Biochemist: How does a small helical binder hold on to a surface where acidic and basic side chains sit right beside a little exposed hydrophobic area? That is the problem at this site on an HTH MarR-type domain-containing protein from Bacillota.

The target sequence is: MKKHYGGTLISQIKQLQDRVFNKILKEEGIYEFNGQQGRILFSLWKDEKLSLIELSKRTSLAKTTLSSMVERMKNDGLLIVEESKEDKRSLIIYLSNKTLSLESKINRATKRMGDIFYKGLSEEEASELDRLLNKVKENLKDE

The starting design, a 65-residue minibinder, is: SSEEDAREFAEFLRAMMERIRSLLEELERAGDPAERADLLRRIGFRLDAIMREYREFMERMRARQ

Modelled complex:
């Protein structure tokens, strides 16, 4: 039976993607955050205020890792963190004005990354790639 | 400087106003009540951002005088 190495490829793609995106951020003049922190910012880009639990689900980051990153990003002025009025044990996280000021640069950087990621794929192939990757992601969530 | 702070505030304000204008255009075209509620929420988010920046700007101006 032929072995499949998709998990190894995903690890390599993440590493390469982080390097490429960090380069793109510098070229766009964005020095305020790195590519991993960008994943958190992207999850908040629809002007949403999310709990730590909701953000953990969207980023697939463990709550302890996410909590540390959010605290650092708050201290760097990238995020606002507030206690929920409805549940004082919950934190509500959203984009700061500093980050909103970077919106056009971030949008350009994200588009450039996408253009590189999907280069050479047809629209049908790109959609199928997204579907298959999401299926694998859903398999891992339940474990 | 006070002049640099004012320039930065003006740039932020212009960017937020442009975004709000775009959202208002989408709102005028939106027929679905859920979509309209979401657009109004996004406009409100940006208005809150403007007010936070204005308050911080005014505090910086007072501190420098």
């Amino acid at each position: 039976m032929k072995k499949h190495y998709g998990g190894t490829l995903i690890s390599q793609i993440k590493q390469l993607q982080d390097r490429v995106f960090n380069k793109i951020l510098k070229e766009e003049g964005i020095y305020e955050f790195n590519g991993q922190q960008g994943r958190i910012l992207f999850s908040l880009w629809k002007d949403e205020k999310l709990s730590l639990i909701e953000l953990s689900k969207r980023t697939s980051l463990a709550k302890t890792t996410l909590s540390s990153m959010v605290e650092r990003m708050k201290n760097d002025g990238l995020l606002i963190v507030e206690e929920s009025k409805e549940d004082k044990r919950s934190l509500i996280i959203y984009l700061s004005n500093k980050t909103l000021s970077l919106e056009s640069k971030i949008n350009r950087a994200t588009k450039r990354m996408g253009d590189i990621f999907y280069k050479g794929l047809s629209e049908e192939e790109a959609s199928e790639l997204d579907r298959l990757l999401n299926k694998v992601k859903e398999n891992l969530k339940d474990e | 400087s006070s002049e640099e702070d004012a320039r930065e505030f003006a740039e932020f304000l212009r960017a937020m106003m442009e975004r709000i204008r775009s959202l208002l255009e989408e709102l005028e075209r939106a027929g679905d009540p859920a979509e309209r509620a979401d657009l109004l929420r996004r406009i409100g988010f940006r208005l809150d951002a403007i007010m936070r920046e204005y308050r911080e700007f005014m505090e910086r101006m007072r501190a420098r005088q």

Structural biologist: All the structures here are computed, and each effect comes from a model's rating of the predicted interface, with nothing measured. The target presents a charged loop, K46, D47, E48 and K49, strand residues I80, Y94 and L95, and a helix carrying N97, L100, S101 and E103. The binder faces them with two helices, contributing F12, M16 and R19 from the first and residues between R41 and E53 from the second. Every change is in the binder, and each mutant is built on and compared with the reference, the best design so far.

Biochemist: What happens with F12→M, R41→D and F45→N?

Structural biologist: Predicted binding is sharply reduced. In the reference, F12 rests on target N97, R41 hydrogen-bonds to the backbone of target K46 and D47, and F45 lies against target D47, K49, Y94 and L100. The mutant cannot be placed reliably, so its contacts are unknown. Losing both rings and a hydrogen-bond donor could all matter.

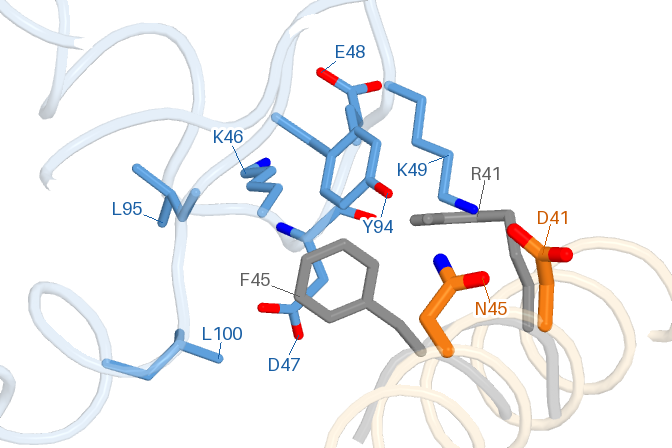
F45→N and R41→D overlaid on the reference pose near target K46, D47, Y94 and L100, with old side chains gray, new ones orange and target residues blue. In every panel, a dashed line is a polar contact in that particular model; the text goes by what most predictions agree on, which may be fewer bonds.

Biochemist: And F12→Y, R42→F and E53→D?

Structural biologist: This mutant scores far below the reference, and its position is uncertain. R42 forms a salt bridge with target D47, which phenylalanine cannot do. The other changes look milder, but both affect contacts with target N97: tyrosine adds a hydroxyl to the F12 ring, and aspartate shortens the hydrogen-bonding E53.

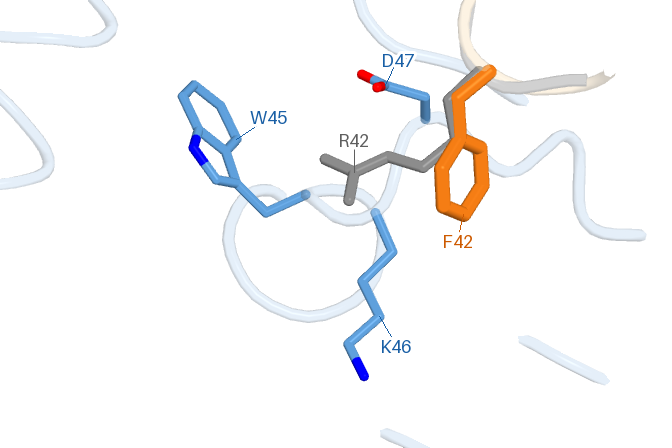
R42→F overlaid on the reference pose beside target W45, K46 and D47.

Biochemist: What about R46→L, D48→M, R52→K and E53→Q, all on the second helix?

Structural biologist: They are predicted to destabilize the complex severely, leaving no dependable pose. Binder R46 pairs with target D47 and E103, and leucine has no charge to offer either. R52 and E53 hydrogen-bond to target N97, while D48 only grazes target K49. I suspect the lost arginine charge, though it isn't isolated.

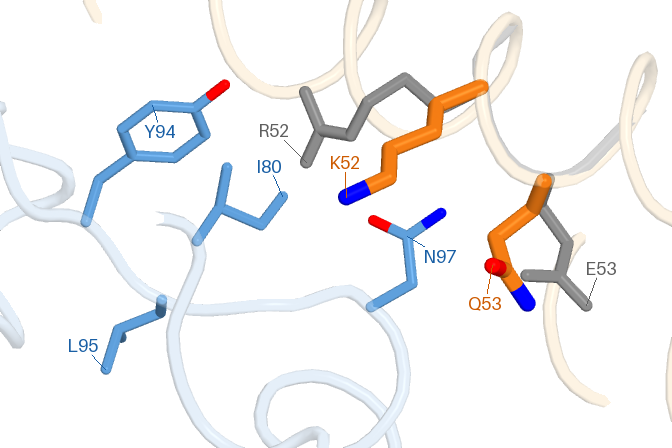
R52→K and E53→Q overlaid on the reference pose near target I80, Y94, L95 and N97.

Biochemist: How do R19→K, R21→A, A30→S and R42→K fare?

Structural biologist: The result is a much poorer predicted binder, with no settled placement. R19 pairs with target E103 and R42 with target D47; R21 and the loop residue A30 make no lasting contact. Lysine keeps the charge but lacks arginine's flat, multi-donor guanidinium group, so geometry might matter at one of those salt bridges.

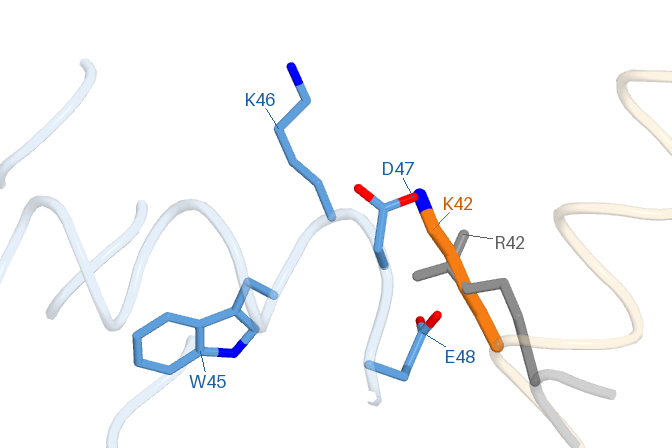
R42→K beside target W45, K46, D47 and E48.

Biochemist: Suppose we take L23→F with R41→E.

Structural biologist: That pair is expected to hurt badly, and the pose becomes unclear. Glutamate cannot replace R41's hydrogen bonds to the target backbone, and it would bring negative charge toward target D47 and E48. L23 has no regular target contact, although a bulkier residue there could disturb the binder's own packing.

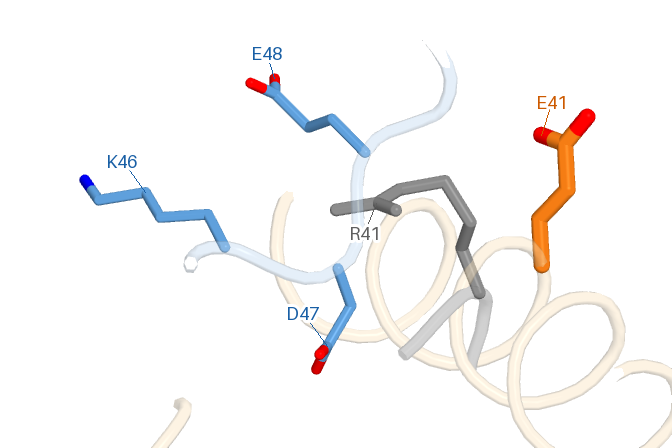
R41→E overlaid on the reference pose beside target K46, D47 and E48.

Biochemist: What do R41→F, R46→Q and R52→E do?

Structural biologist: Predicted binding falls steeply, and no convincing arrangement emerges. The arginines being replaced reach the target's loop backbone, its D47 and E103, and its N97, respectively. Phenylalanine cannot donate hydrogen bonds, glutamine cannot form salt bridges, and glutamate reverses the charge, so polar contacts probably suffer across the site.

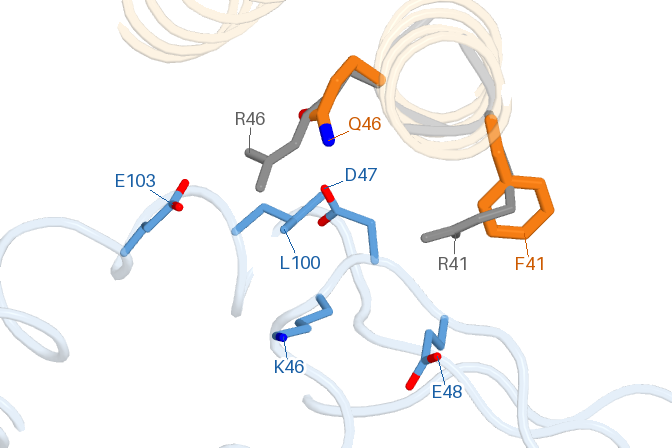
R41→F and R46→Q overlaid on the reference pose near target K46, D47, L100 and E103.

Biochemist: And D38→K, R41→N and R42→K?

Structural biologist: These score well below the reference, without a trustworthy pose. D38 makes no steady contact, whereas R41 and R42 hold the target loop around D47. Asparagine is polar but much shorter than arginine. Lysines at 38 and 42 don't compensate, which suggests that nearby positive charge alone is insufficient.

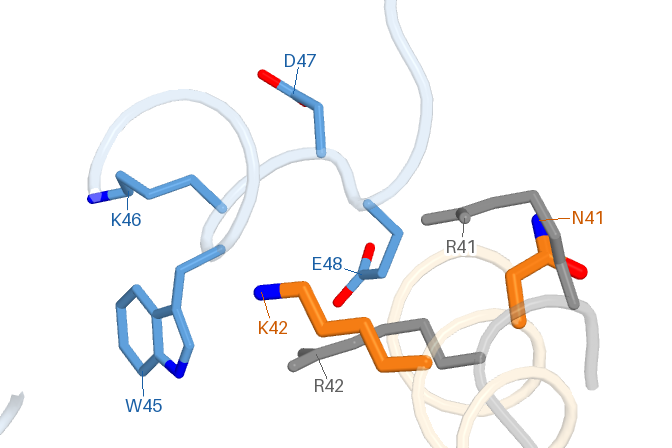
R42→K and R41→N beside target W45, K46, D47 and E48.

Biochemist: What about F12→D with R52→V?

Structural biologist: A large destabilization of the complex is predicted, and its geometry is unresolved. Both original residues meet target N97, F12 by packing and R52 by a hydrogen bond. Aspartate gives up the broad nonpolar face and valine the donor. With the loop-binding arginines intact, this hints that the N97 side matters too.

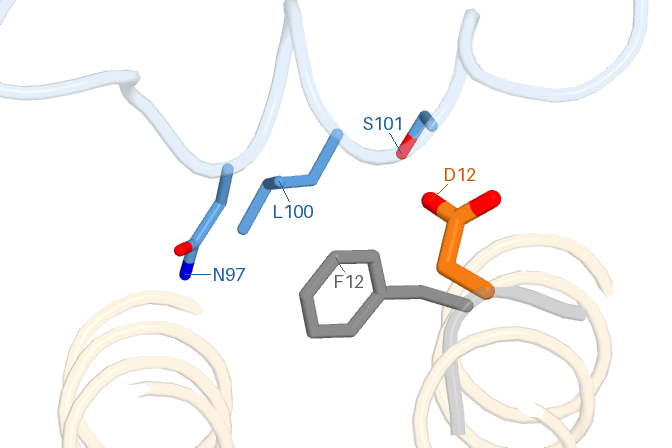
F12→D overlaid on the reference pose near target N97, L100 and S101.

Biochemist: How about F12→A, R41→H, D48→L and A49→K?

Structural biologist: That makes a far poorer predicted binder, which the model cannot position with confidence. Alanine removes the ring against target N97, histidine shortens the reach to the loop backbone, and leucine replaces a marginal contact with target K49. Binder A49 hydrogen-bonds to target N97 through its backbone, an approach that lysine might crowd.

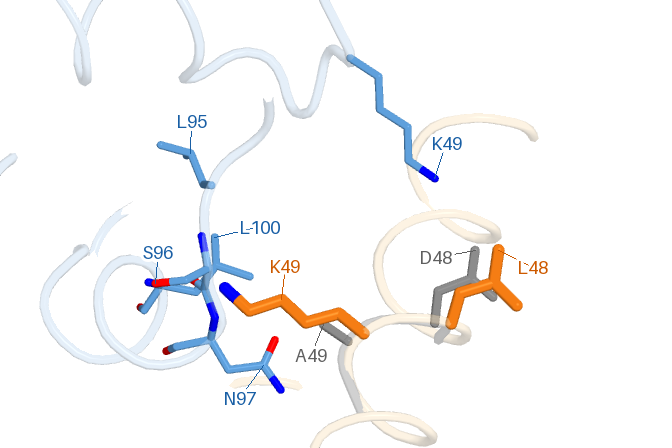
A49→K and D48→L overlaid on the reference pose near target K49, L95, N97 and L100.

Biochemist: What comes of R19→Y, R41→V and R46→Y?

Structural biologist: Together they are expected to hurt greatly, and there is no firm pose to inspect. Binder R19 and R46 both pair with target E103, and R46 also with target D47. Tyrosines can hydrogen-bond but cannot balance those charges, and valine cannot reproduce R41's bonds to the loop.

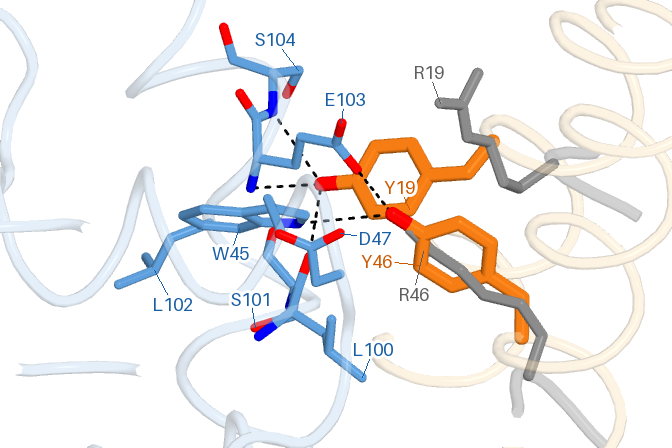
R46→Y and R19→Y near target W45, D47, L100 and E103.

Biochemist: And R42→E, F45→Q and A49→L?

Structural biologist: Predicted binding is heavily reduced, with the placement in doubt. Glutamate would face target D47 with a like charge where R42 forms a salt bridge. Glutamine lacks the F45 ring that covers target Y94 and L100, and leucine adds bulk where the binder backbone approaches target N97. Any of these could contribute.

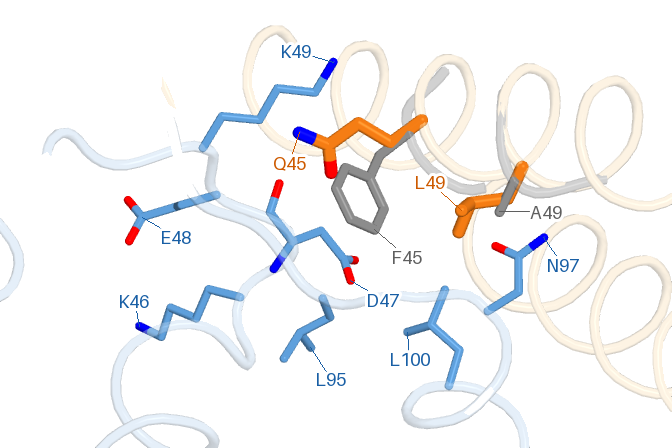
F45→Q and A49→L overlaid on the reference pose near target D47, K49, N97 and L100.

Biochemist: What about F12→Y, R41→L and R46→F?

Structural biologist: The mutant scores far lower and has no reliable pose. Hydrophobic side chains replace arginines that bond to the target's loop backbone and to its D47 and E103, plausibly leaving those polar groups without partners. Tyrosine at 12, beside target N97, can't be judged separately.

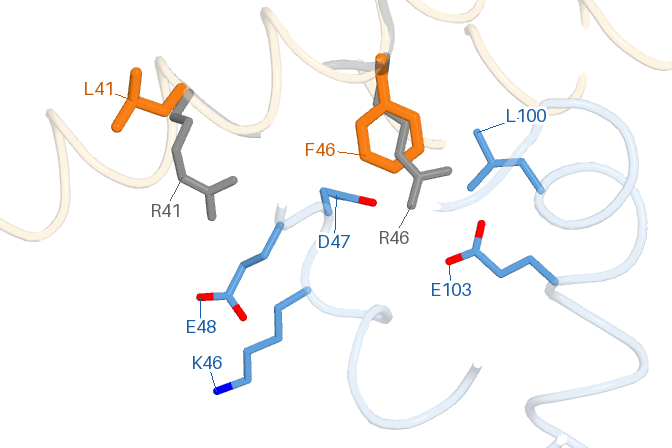
R41→L and R46→F overlaid on the reference pose near target K46, D47, L100 and E103.

Biochemist: How does R19→K do alongside M58→E?

Structural biologist: Predicted binding is improved, and this mutant becomes the reference. K19 keeps the salt bridge that arginine made with target E103, and position 58 has no steady target contact before or after, so the contacts don't explain the gain. Lysine is evidently tolerated at 19, which shifts suspicion in the earlier mutant containing it toward the other changes, including R42→K.

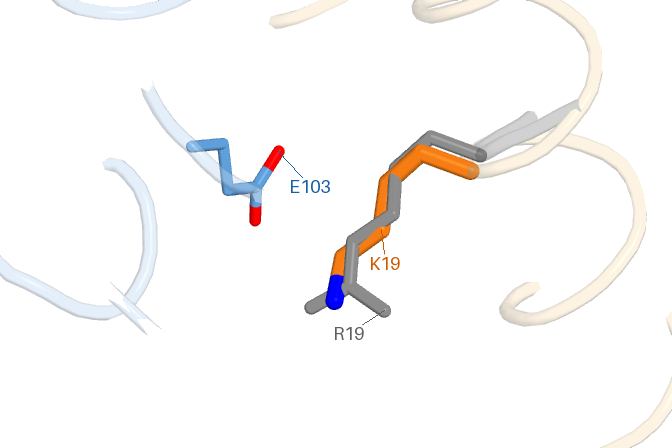
R19→K beside target E103.

Biochemist: From there, what do F12→W, R42→Q, F45→K and A49→G do?

Structural biologist: They are predicted to destabilize the complex strongly, and the pose is no longer credible. R42 now packs against target K46 and D47 as well as pairing with D47, and glutamine drops that charge. Lysine puts a charge in F45's place near target Y94 and L100. Beside target N97, tryptophan enlarges the ring and glycine may loosen the helix.

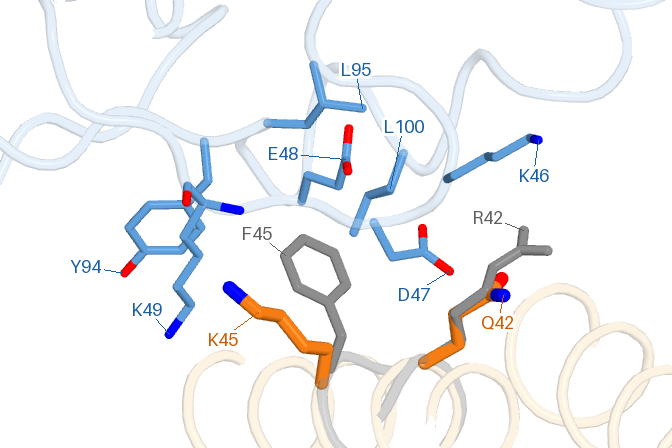
F45→K and R42→Q overlaid on the reference pose near target D47, K49, Y94 and L100.

Biochemist: And D5→I, M16→Q and A34→E?

Structural biologist: This is a better predicted binder, and all three changes carry forward. M16 lay against target L100, which Q16 only brushes, while binder F12 gains packing on target L100 and S101. Perhaps the ring uses room that methionine vacates. Positions 5 and 34 have no lasting target contact in either form, but indirect effects remain possible.

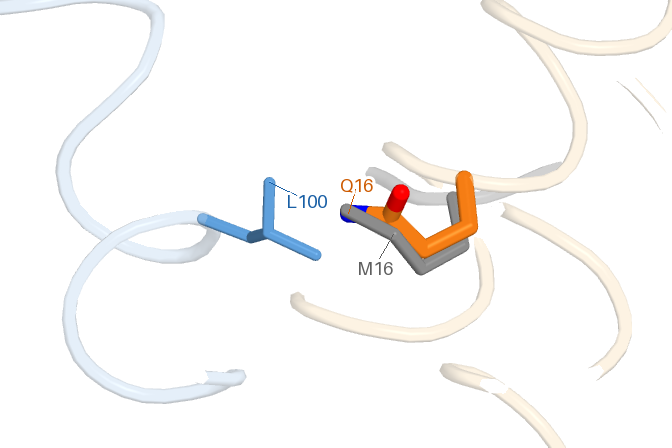
M16→Q beside target L100.

Biochemist: What about A10→L, M17→L, D48→E and E53→S?

Structural biologist: The set is expected to help, and it gives the new reference. Binder D48 hardly reached target K49, but glutamate, a methylene longer, forms a salt bridge with it. S53 gives up E53's hydrogen bond and only skims target N97, so that bond seems dispensable here. Positions 10 and 17 still make no steady target contact. The salt bridge is an appealing explanation, though nothing isolates it.

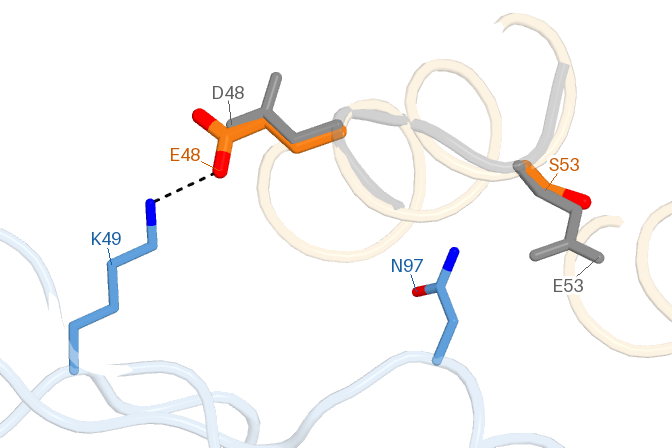
D48→E and E53→S near target K49 and N97.

Biochemist: And K19→G with R46→Q?

Structural biologist: That scores far below the reference, with no secure pose. By now K19 makes only slight contact with target E103, while binder R46 still pairs with target D47 and E103. Losing those salt bridges is the likelier cause, consistent with every mutant that replaces R46, although glycine could also weaken the first helix.

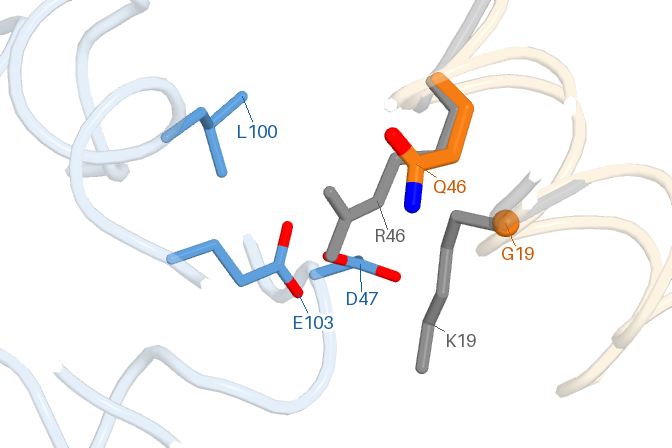
R46→Q and K19→G overlaid on the reference pose near target D47, L100 and E103.

Biochemist: Which design comes out best overall?

Structural biologist: The one combining D5→I, A10→L, M16→Q, M17→L, R19→K, A34→E, D48→E, E53→S and M58→E. It is a far better predicted binder than the start, with a confidently modelled interface.

Its sequence is: SSEEIAREFLEFLRAQLEKIRSLLEELERAGDPEERADLLRRIGFRLEAIMRSYREFEERMRARQ

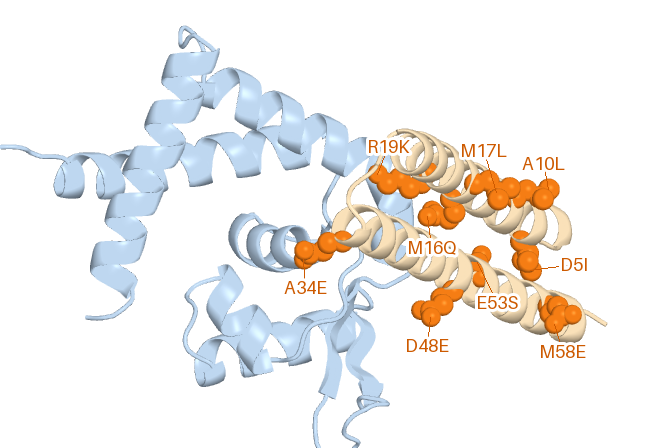
The whole final complex, with the target pale blue, the binder pale orange and side chains that differ from the start as orange spheres.

Biochemist: So what does this target want from a binder?

Structural biologist: The predictions favor arginines facing its acidic groups and loop backbone: binder R41 to the backbone of target K46 and D47, R42 to D47, and R46 to D47 and E103. They favor phenylalanine at binder 45, against target D47, K49, Y94 and L100, and at 12, against target N97, L100 and S101. Target N97 also takes hydrogen bonds from the backbone of the small binder A49 and from R52, which packs on target I80 too. Glutamate at binder 48 suits target K49, while 16, 19 and 53 accept some substitution.

The predictions argue against neutralizing, reversing or shortening those arginines, replacing the phenylalanines, or crowding binder position 49. Since changes always come in groups, that is guidance about the pattern, and no single position is proven essential.